Engineer: Which surface does this nanobody cover on its target, a DUF2093 domain-containing protein from Pseudomonadota?

Target: MADIQGLAVLHYDTPHFDVVRPGQFVLCAVSGARIDLEDLKYWSAEFQEAYRGPEEATRSFLEHRGAGFR

Starting nanobody: EVQLVESGGGVVQPGGSLRLSCAASGFTYSRQTSYWYRQAAGIERELIASITGYGVTAYVDSVKGRFTISRDNSENTMYLQMNSLRAEDTGLYYCAKPKGPYYYDSDDDDPYIYWGQGTLVTVSS

Backbone model:
């Protein structure tokens, strides 16, 4: 149930991100969970998306490599 | 070389529906977060919907329940289905995607976002 009103848009690089649209949080690309910008630690510069934790980041990496049916 | 082309805009009555399309070249939607923005006269572009590579969607409250973002990876096209349109939805609608980590940009435009040209939606009685 994401509310875009407080949603930030970031540009992800390594090791930093830039703020494109100010906001309070982003959404985990995998789970949809809210991630406050203060807590954001995991993201993909290649796919320009954030993850709530290392498990989601690892899953995304593996599934992108192994998503052959798509 | 990245190009986004919106289509599907037009004039509709309140309560009507439209489906916008955003055909892409130079990248594929299946691996990228993408956005719809809109711009009413005299106002900054506002983000209204997003979809991630995993299909996680988000919407601004004013369109929630009425608009649906989607994509068709076989056609490399993103869509915005707009139902129950209101006069306040009138504006220029843009699709957008983030630029990659190295800011490879042939035009020196926005360093962060590739923008389409926009498609006009007019909702009037």
């Amino acid at each position: 149930m994401a509310d875009i009103q407080g949603l930030a848009v970031l540009h992800y690089d390594t090791p930093h991100f830039d703020v494109v649209r100010p906001g309070q949080f982003v959404l985990c690309a995998v789970s949809g969970a809210r991630i406050d910008l203060e807590d954001l630690k995991y993201w993909s510069a290649e796919f320009q998306e954030a993850y709530r934790g290392p498990e989601e980041a690892t899953r995304s990496f593996l599934e992108h490599r192994g998503a052959g049916f798509r | 070389e990245v190009q986004l082309v919106e289509s599907g805009g037009g004039v509709v009555q309140p309560g009507g529906s439209l489906r916008l399309s955003c055909a892409a070249s130079g990248f594929t939607y299946s691996r990228q977060t993408s956005y719809w923005y809109r711009q009413a006269a005299g106002i900054e572009r506002e983000l209204i919907a997003s979809i991630t590579g995993y299909g996680v969607t988000a919407y601004v409250d004013s369109v929630k329940g009425r608009f649906t973002i989607s994509r068709d990876n076989s056609e490399n096209t993103m869509y915005l289905q707009m139902n129950s349109l209101r006069a306040e939805d009138t504006g220029l609608y843009y699709c957008a995607k983030p630029k990659g980590p190295y800011y490879y940009d042939s035009d020196d435009d926005d360093p962060y976002i590739y923008w389409g040209q926009g498609t006009l939606v007019t909702v009037s009685s």

Analyst: It covers several strands and their neighbouring loops and helices. All structures and binding effects here are computed, not measured. Numbering runs sequentially along each chain, without an antibody scheme. Each mutant is compared with the working design, the best so far.

Engineer: What about Arg31Phe in CDR1, with Gly100Thr, Pro101Tyr and Tyr103Thr in CDR3?

Analyst: The mutant ranks about the same, so the working design stays. Phenylalanine, like arginine, rests against target His64. Binder position 100 loses its backbone hydrogen bond to target His11, 101 loosens against target Ala45, and 103 remains unengaged.

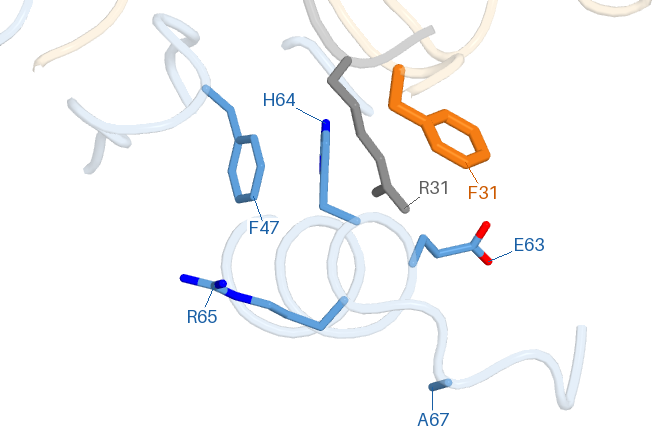
Arg31Phe, with the old side chain gray, the new orange, and target residues including Phe47, Glu63 and His64 blue. These views use one predicted model apiece and draw its polar contacts as dashes; the description keeps to bonds found in a majority of the models.

Engineer: And Pro98Ile in CDR3?

Analyst: Predicted affinity is essentially unchanged. Isoleucine keeps proline's contact with target Gln48 and adds Val9 and His11, without evident benefit.

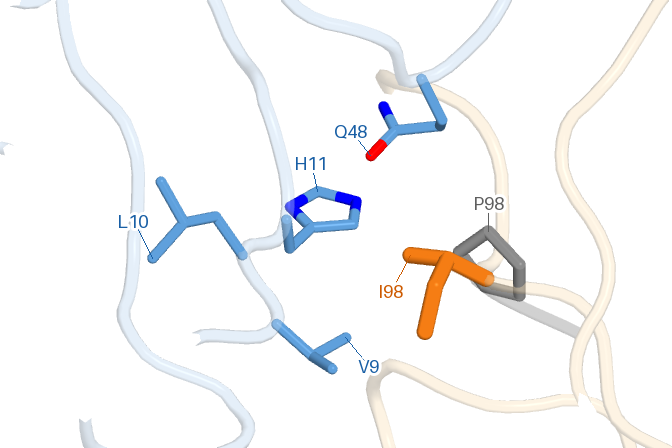
Pro98Ile with target Val9, His11 and Gln48.

Engineer: Tyr103Met, further along that loop?

Analyst: The ranking holds level. Neither side chain makes lasting contact with the target.

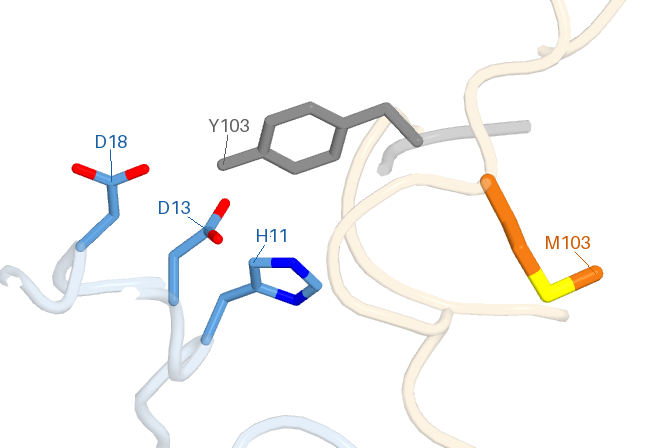
Tyr103Met with target His11, Asp13 and Asp18.

Engineer: Ala58Asp in CDR2, with Lys99Ser and Tyr112Phe in CDR3?

Analyst: A large predicted loss, with no reliable binding arrangement. Phenylalanine lacks the hydroxyl that bonds to target Asp18, and aspartate would put charge near the target's nonpolar Ile4, Leu7 and Leu27. Either might matter, as might changing Lys99, whose backbone bonds to target His11.

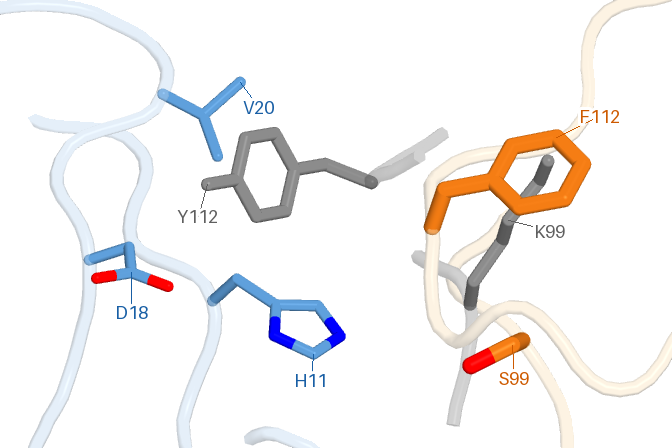
Tyr112Phe and Lys99Ser, overlaid on the earlier pose, with target His11, Asp18 and Val20.

Engineer: What does Tyr102Asn do in CDR3?

Analyst: The modelled interaction stays much the same. Both residues only graze target Asp13, suggesting the ring contributes little.

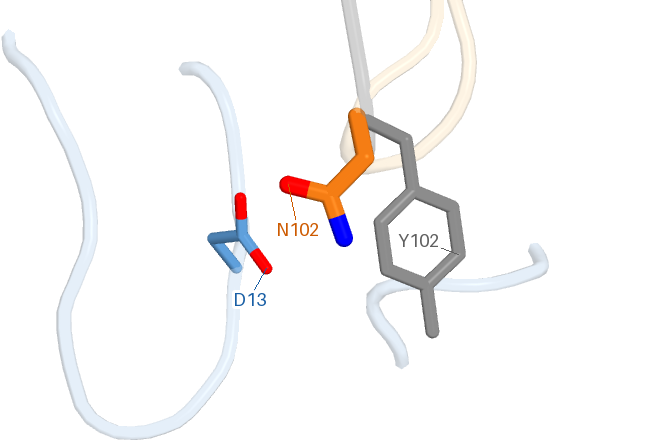
Tyr102Asn with target Asp13.

Engineer: Gln32Tyr, Thr33Gln, Tyr54Arg and Asp108Tyr, spread across the CDRs?

Analyst: The modelled interface deteriorates. Arg54 forms a salt bridge with target Glu63, but loses tyrosine's packing against Ala29 and Ser60 and approaches the target's like-charged Arg59. That may outweigh Tyr32 settling against target Phe47, though the effects are not separated.

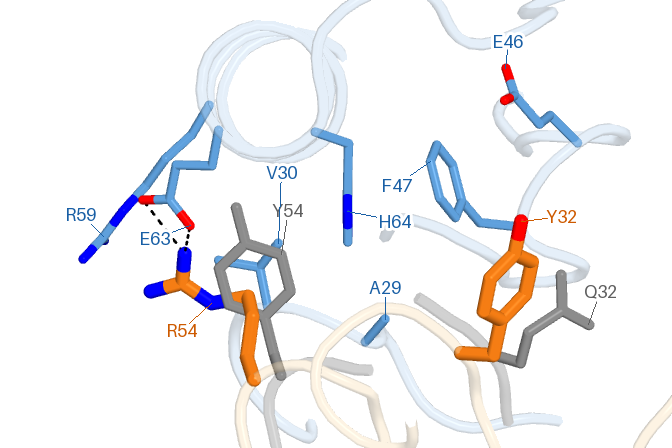
Tyr54Arg and Gln32Tyr with target Val30, Phe47, Arg59 and Glu63.

Engineer: How about Gln32Lys, Val56Trp and Pro101Val?

Analyst: A predicted gain, and all three enter the working design. In CDR2, Val56 meets only target Gly32, whereas tryptophan also covers Ser31 and hydrogen-bonds to the Val30 backbone. Its broad ring and NH donor plausibly suit this loop. The other replacements keep similar contacts, while binder Gly100 loses its bond to target His11.

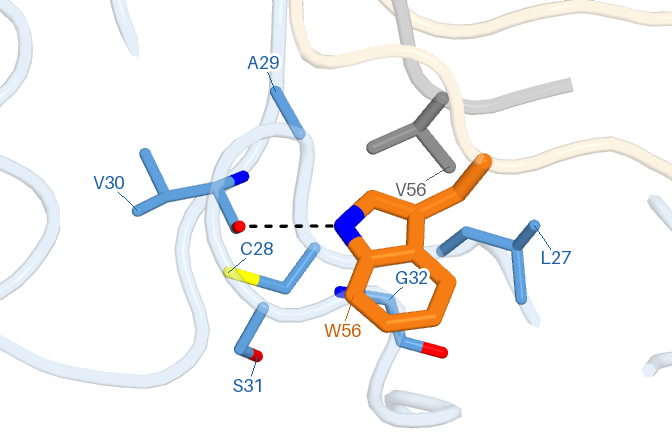
Val56Trp with target Val30, Ser31 and Gly32.

Engineer: Ser50Ile, Tyr54Asn and Tyr59Leu, all in CDR2?

Analyst: This mutant ranks lower. Asn54 still hydrogen-bonds to target Glu63 but loses Ala29, while Ile50 gains packing against target Leu7 and Leu59 only brushes target Ile4. Losing aromatic surface may be the cost.

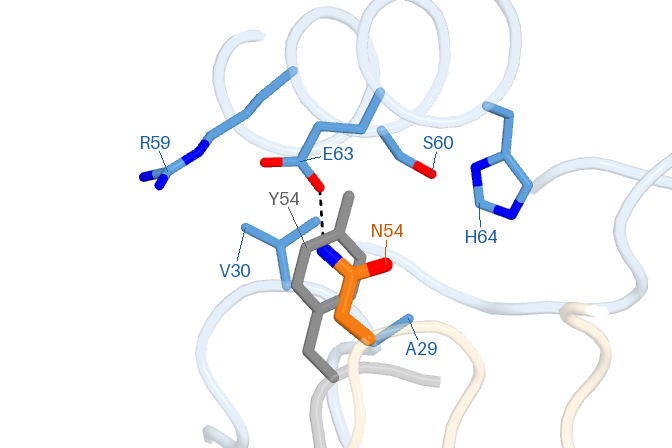
Tyr54Asn with target Ala29, Val30 and Glu63.

Engineer: And Thr33Gln alone, in CDR1?

Analyst: The modelled interface improves, and the replacement is kept. Threonine has no stable contact, while the longer glutamine just reaches target Gln48 and Glu49. An amide may suit those polar neighbours, but such faint contacts hardly explain the gain.

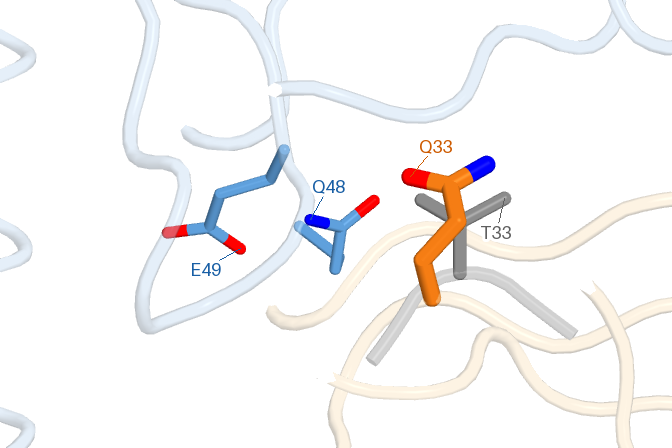
Thr33Gln with target Gln48 and Glu49.

Engineer: Tyr54Leu, Lys99Arg, Val101Leu and Tyr112Pro?

Analyst: Predicted affinity is far lower. Leu54 loses target Ala29 and the hydrogen bond to Glu63, and Pro112 loses target Asp18 altogether. Arg99 keeps the backbone bond to target His11, and Leu101 shifts from target Asp13 to Ala45 and Glu46. The missing tyrosines are plausible causes.

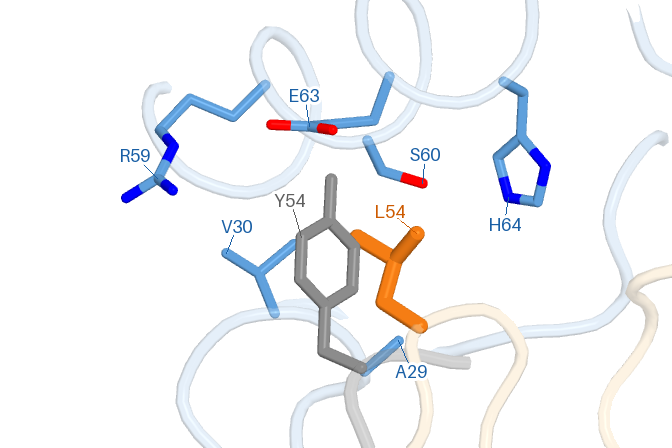
Tyr54Leu with target Ala29, Val30, Ser60 and Glu63.

Engineer: What follows from Arg31Tyr, Tyr54Thr, Tyr104Trp and Pro111Thr?

Analyst: The mutant ranks far lower, and its placement is too uncertain to read contacts. In the working design, Arg31 bonds to the backbone of target Glu46, Tyr104 meets target His11, and Tyr54 spans target Ala29, Val30 and Glu63. Threonine may be too short for that span.

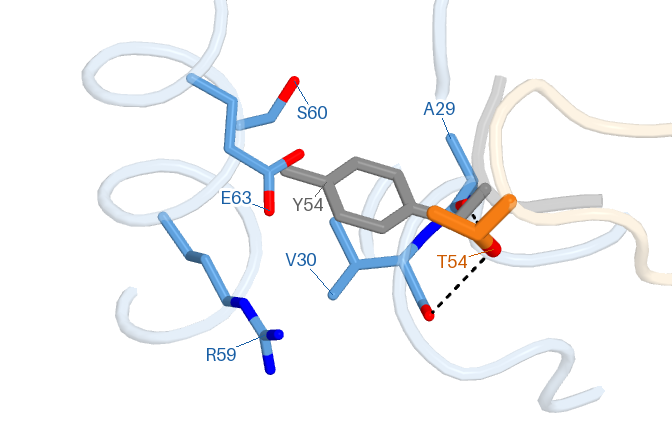
Tyr54Thr with target Ala29, Val30 and Glu63.

Engineer: Thr28Ile in CDR1?

Analyst: There is no clear predicted change, so threonine stays. Isoleucine adds only a glancing touch with the target's terminal Arg70.

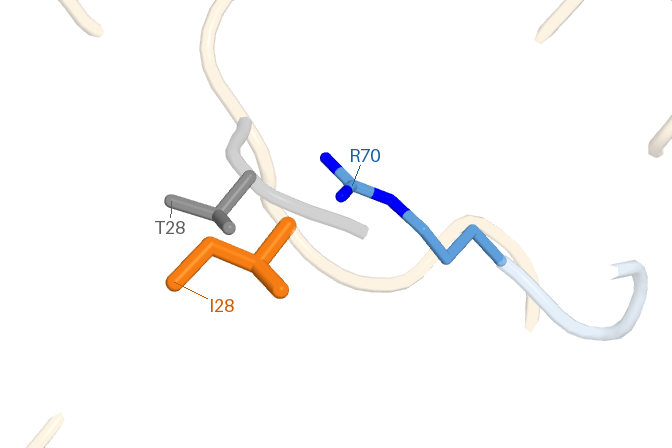
Thr28Ile with target Arg70.

Engineer: And the reversal Trp56Val?

Analyst: The modelled interaction gets much weaker. Valine retains target Gly32 but gives up Ser31 and the bond to Val30's backbone. This isolates tryptophan as an important contributor in the working design.

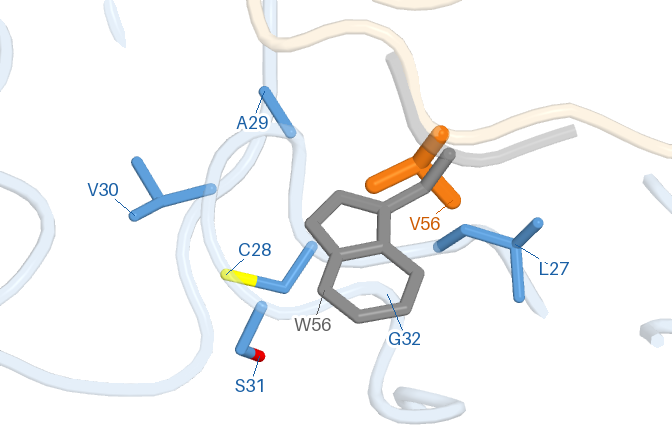
Trp56Val with target Val30, Ser31 and Gly32.

Engineer: Tyr29Phe in CDR1?

Analyst: A predicted loss. Tyrosine lies against target Phe47 and His64, whereas phenylalanine holds no persistent contact, and binder Tyr104 also leaves target His11. The hydroxyl may help seat the loop, though it shows no hydrogen bond to the target.

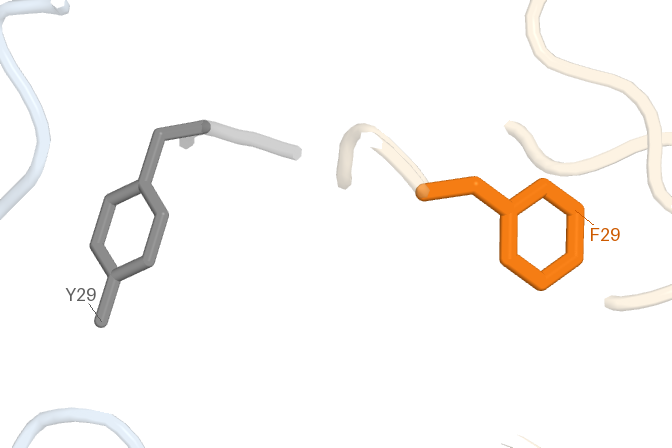
Tyr29Phe, with the old binder overlaid on the new pose and no target residue near enough to draw.

Engineer: Ser30Tyr, Arg31Lys and Tyr35Phe, also in CDR1?

Analyst: The modelled interface deteriorates sharply. Position 31 trades target Glu46 and Gln48 for a salt bridge with Glu63 and contacts with His64. Tyr30 reaches target Ala67, and Phe35 keeps target Val9. The loop may sit differently, but these contacts leave the large loss unexplained.

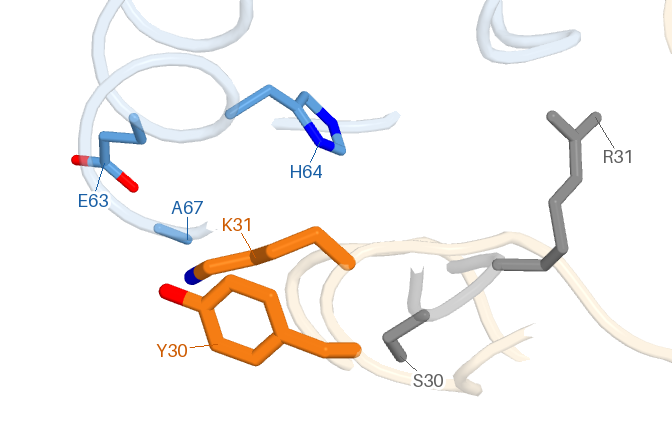
Arg31Lys and Ser30Tyr, the old binder overlaid on the new pose, with target Glu63, His64 and Ala67.

Engineer: Pro98Ile, Gly100Tyr, Asp109Ser and Ile113Trp in CDR3?

Analyst: Predicted affinity is higher, and all four are carried forward. Ile98 adds target Val9, His11 and Val20 to proline's Gln48 contact, and Trp113 extends from target Val20 to Val9. Tyr100 only skims the target, and Ser109 stays unengaged. Fuller cover of the nonpolar valines may explain the gain, although Pro98Ile alone is neutral in the starting design.

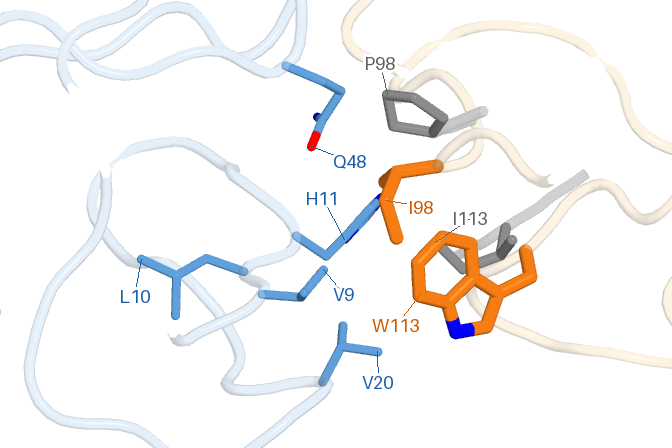
Pro98Ile and Ile113Trp with target Val9, His11, Val20 and Gln48.

Engineer: What about Tyr29Phe, Ser50Asn, Ala58Asp and Tyr112Phe?

Analyst: The predicted loss is large, and no dependable complex emerges. Tyr29Phe is already unfavorable alone, Phe112 cannot reproduce tyrosine's bond to target Asp18, and Asp58 puts charge where alanine meets target Ala2. Their separate shares, and that of Ser50Asn, are unknown.

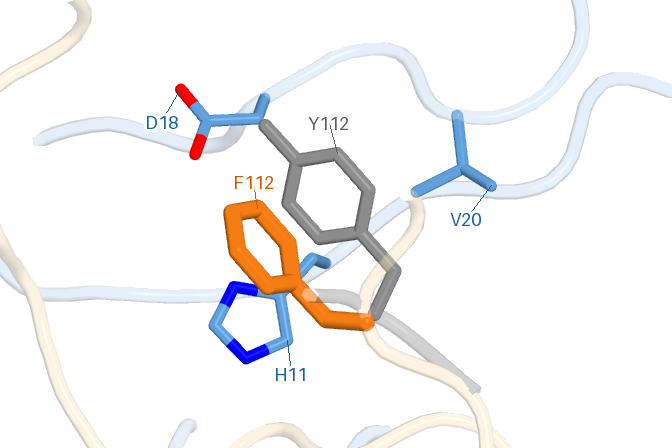
Tyr112Phe, overlaid on the earlier pose, with target His11, Asp18 and Val20.

Engineer: Which design is best overall?

Analyst: The one carrying Gln32Lys, Thr33Gln, Val56Trp, Pro98Ile, Gly100Tyr, Pro101Val, Asp109Ser and Ile113Trp. It ranks far higher than the start, with a confidently predicted interface.

Its sequence: EVQLVESGGGVVQPGGSLRLSCAASGFTYSRKQSYWYRQAAGIERELIASITGYGWTAYVDSVKGRFTISRDNSENTMYLQMNSLRAEDTGLYYCAKIKYVYYYDSDDSDPYWYWGQGTLVTVSS

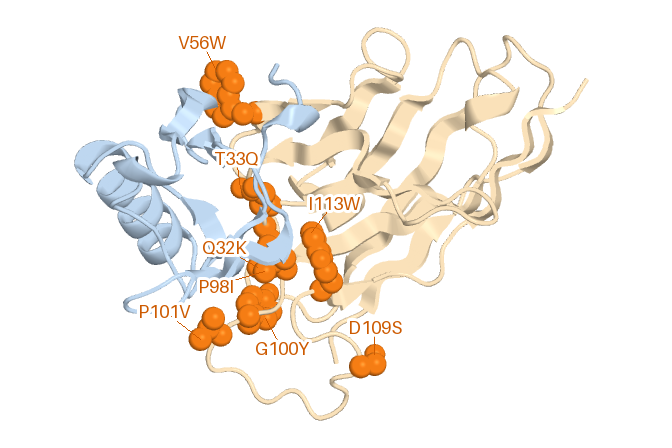
The final complex, with the target pale blue, the binder pale orange and side chains that differ from the start as orange spheres.

Engineer: So what does this target want from a binder?

Analyst: The predictions favor aromatic side chains that combine packing with hydrogen bonding. The clearest cases for a particular residue are binder Trp56, along the target loop from Val30 to Gly32, and binder Tyr29, against target Phe47, His64 and Phe69. Combined replacements also suggest keeping Tyr54 for target Ala29, Val30 and Glu63, and Tyr112 for target His11, Asp18 and Val20. Glutamine is favored over threonine at binder position 33, and bulky nonpolar residues at 98 and 113 appear to suit target Val9 and Val20.

They argue against shrinking binder Trp56 or removing Tyr29's hydroxyl and, less certainly, against replacing Tyr54 or Tyr112 or putting aspartate at 58.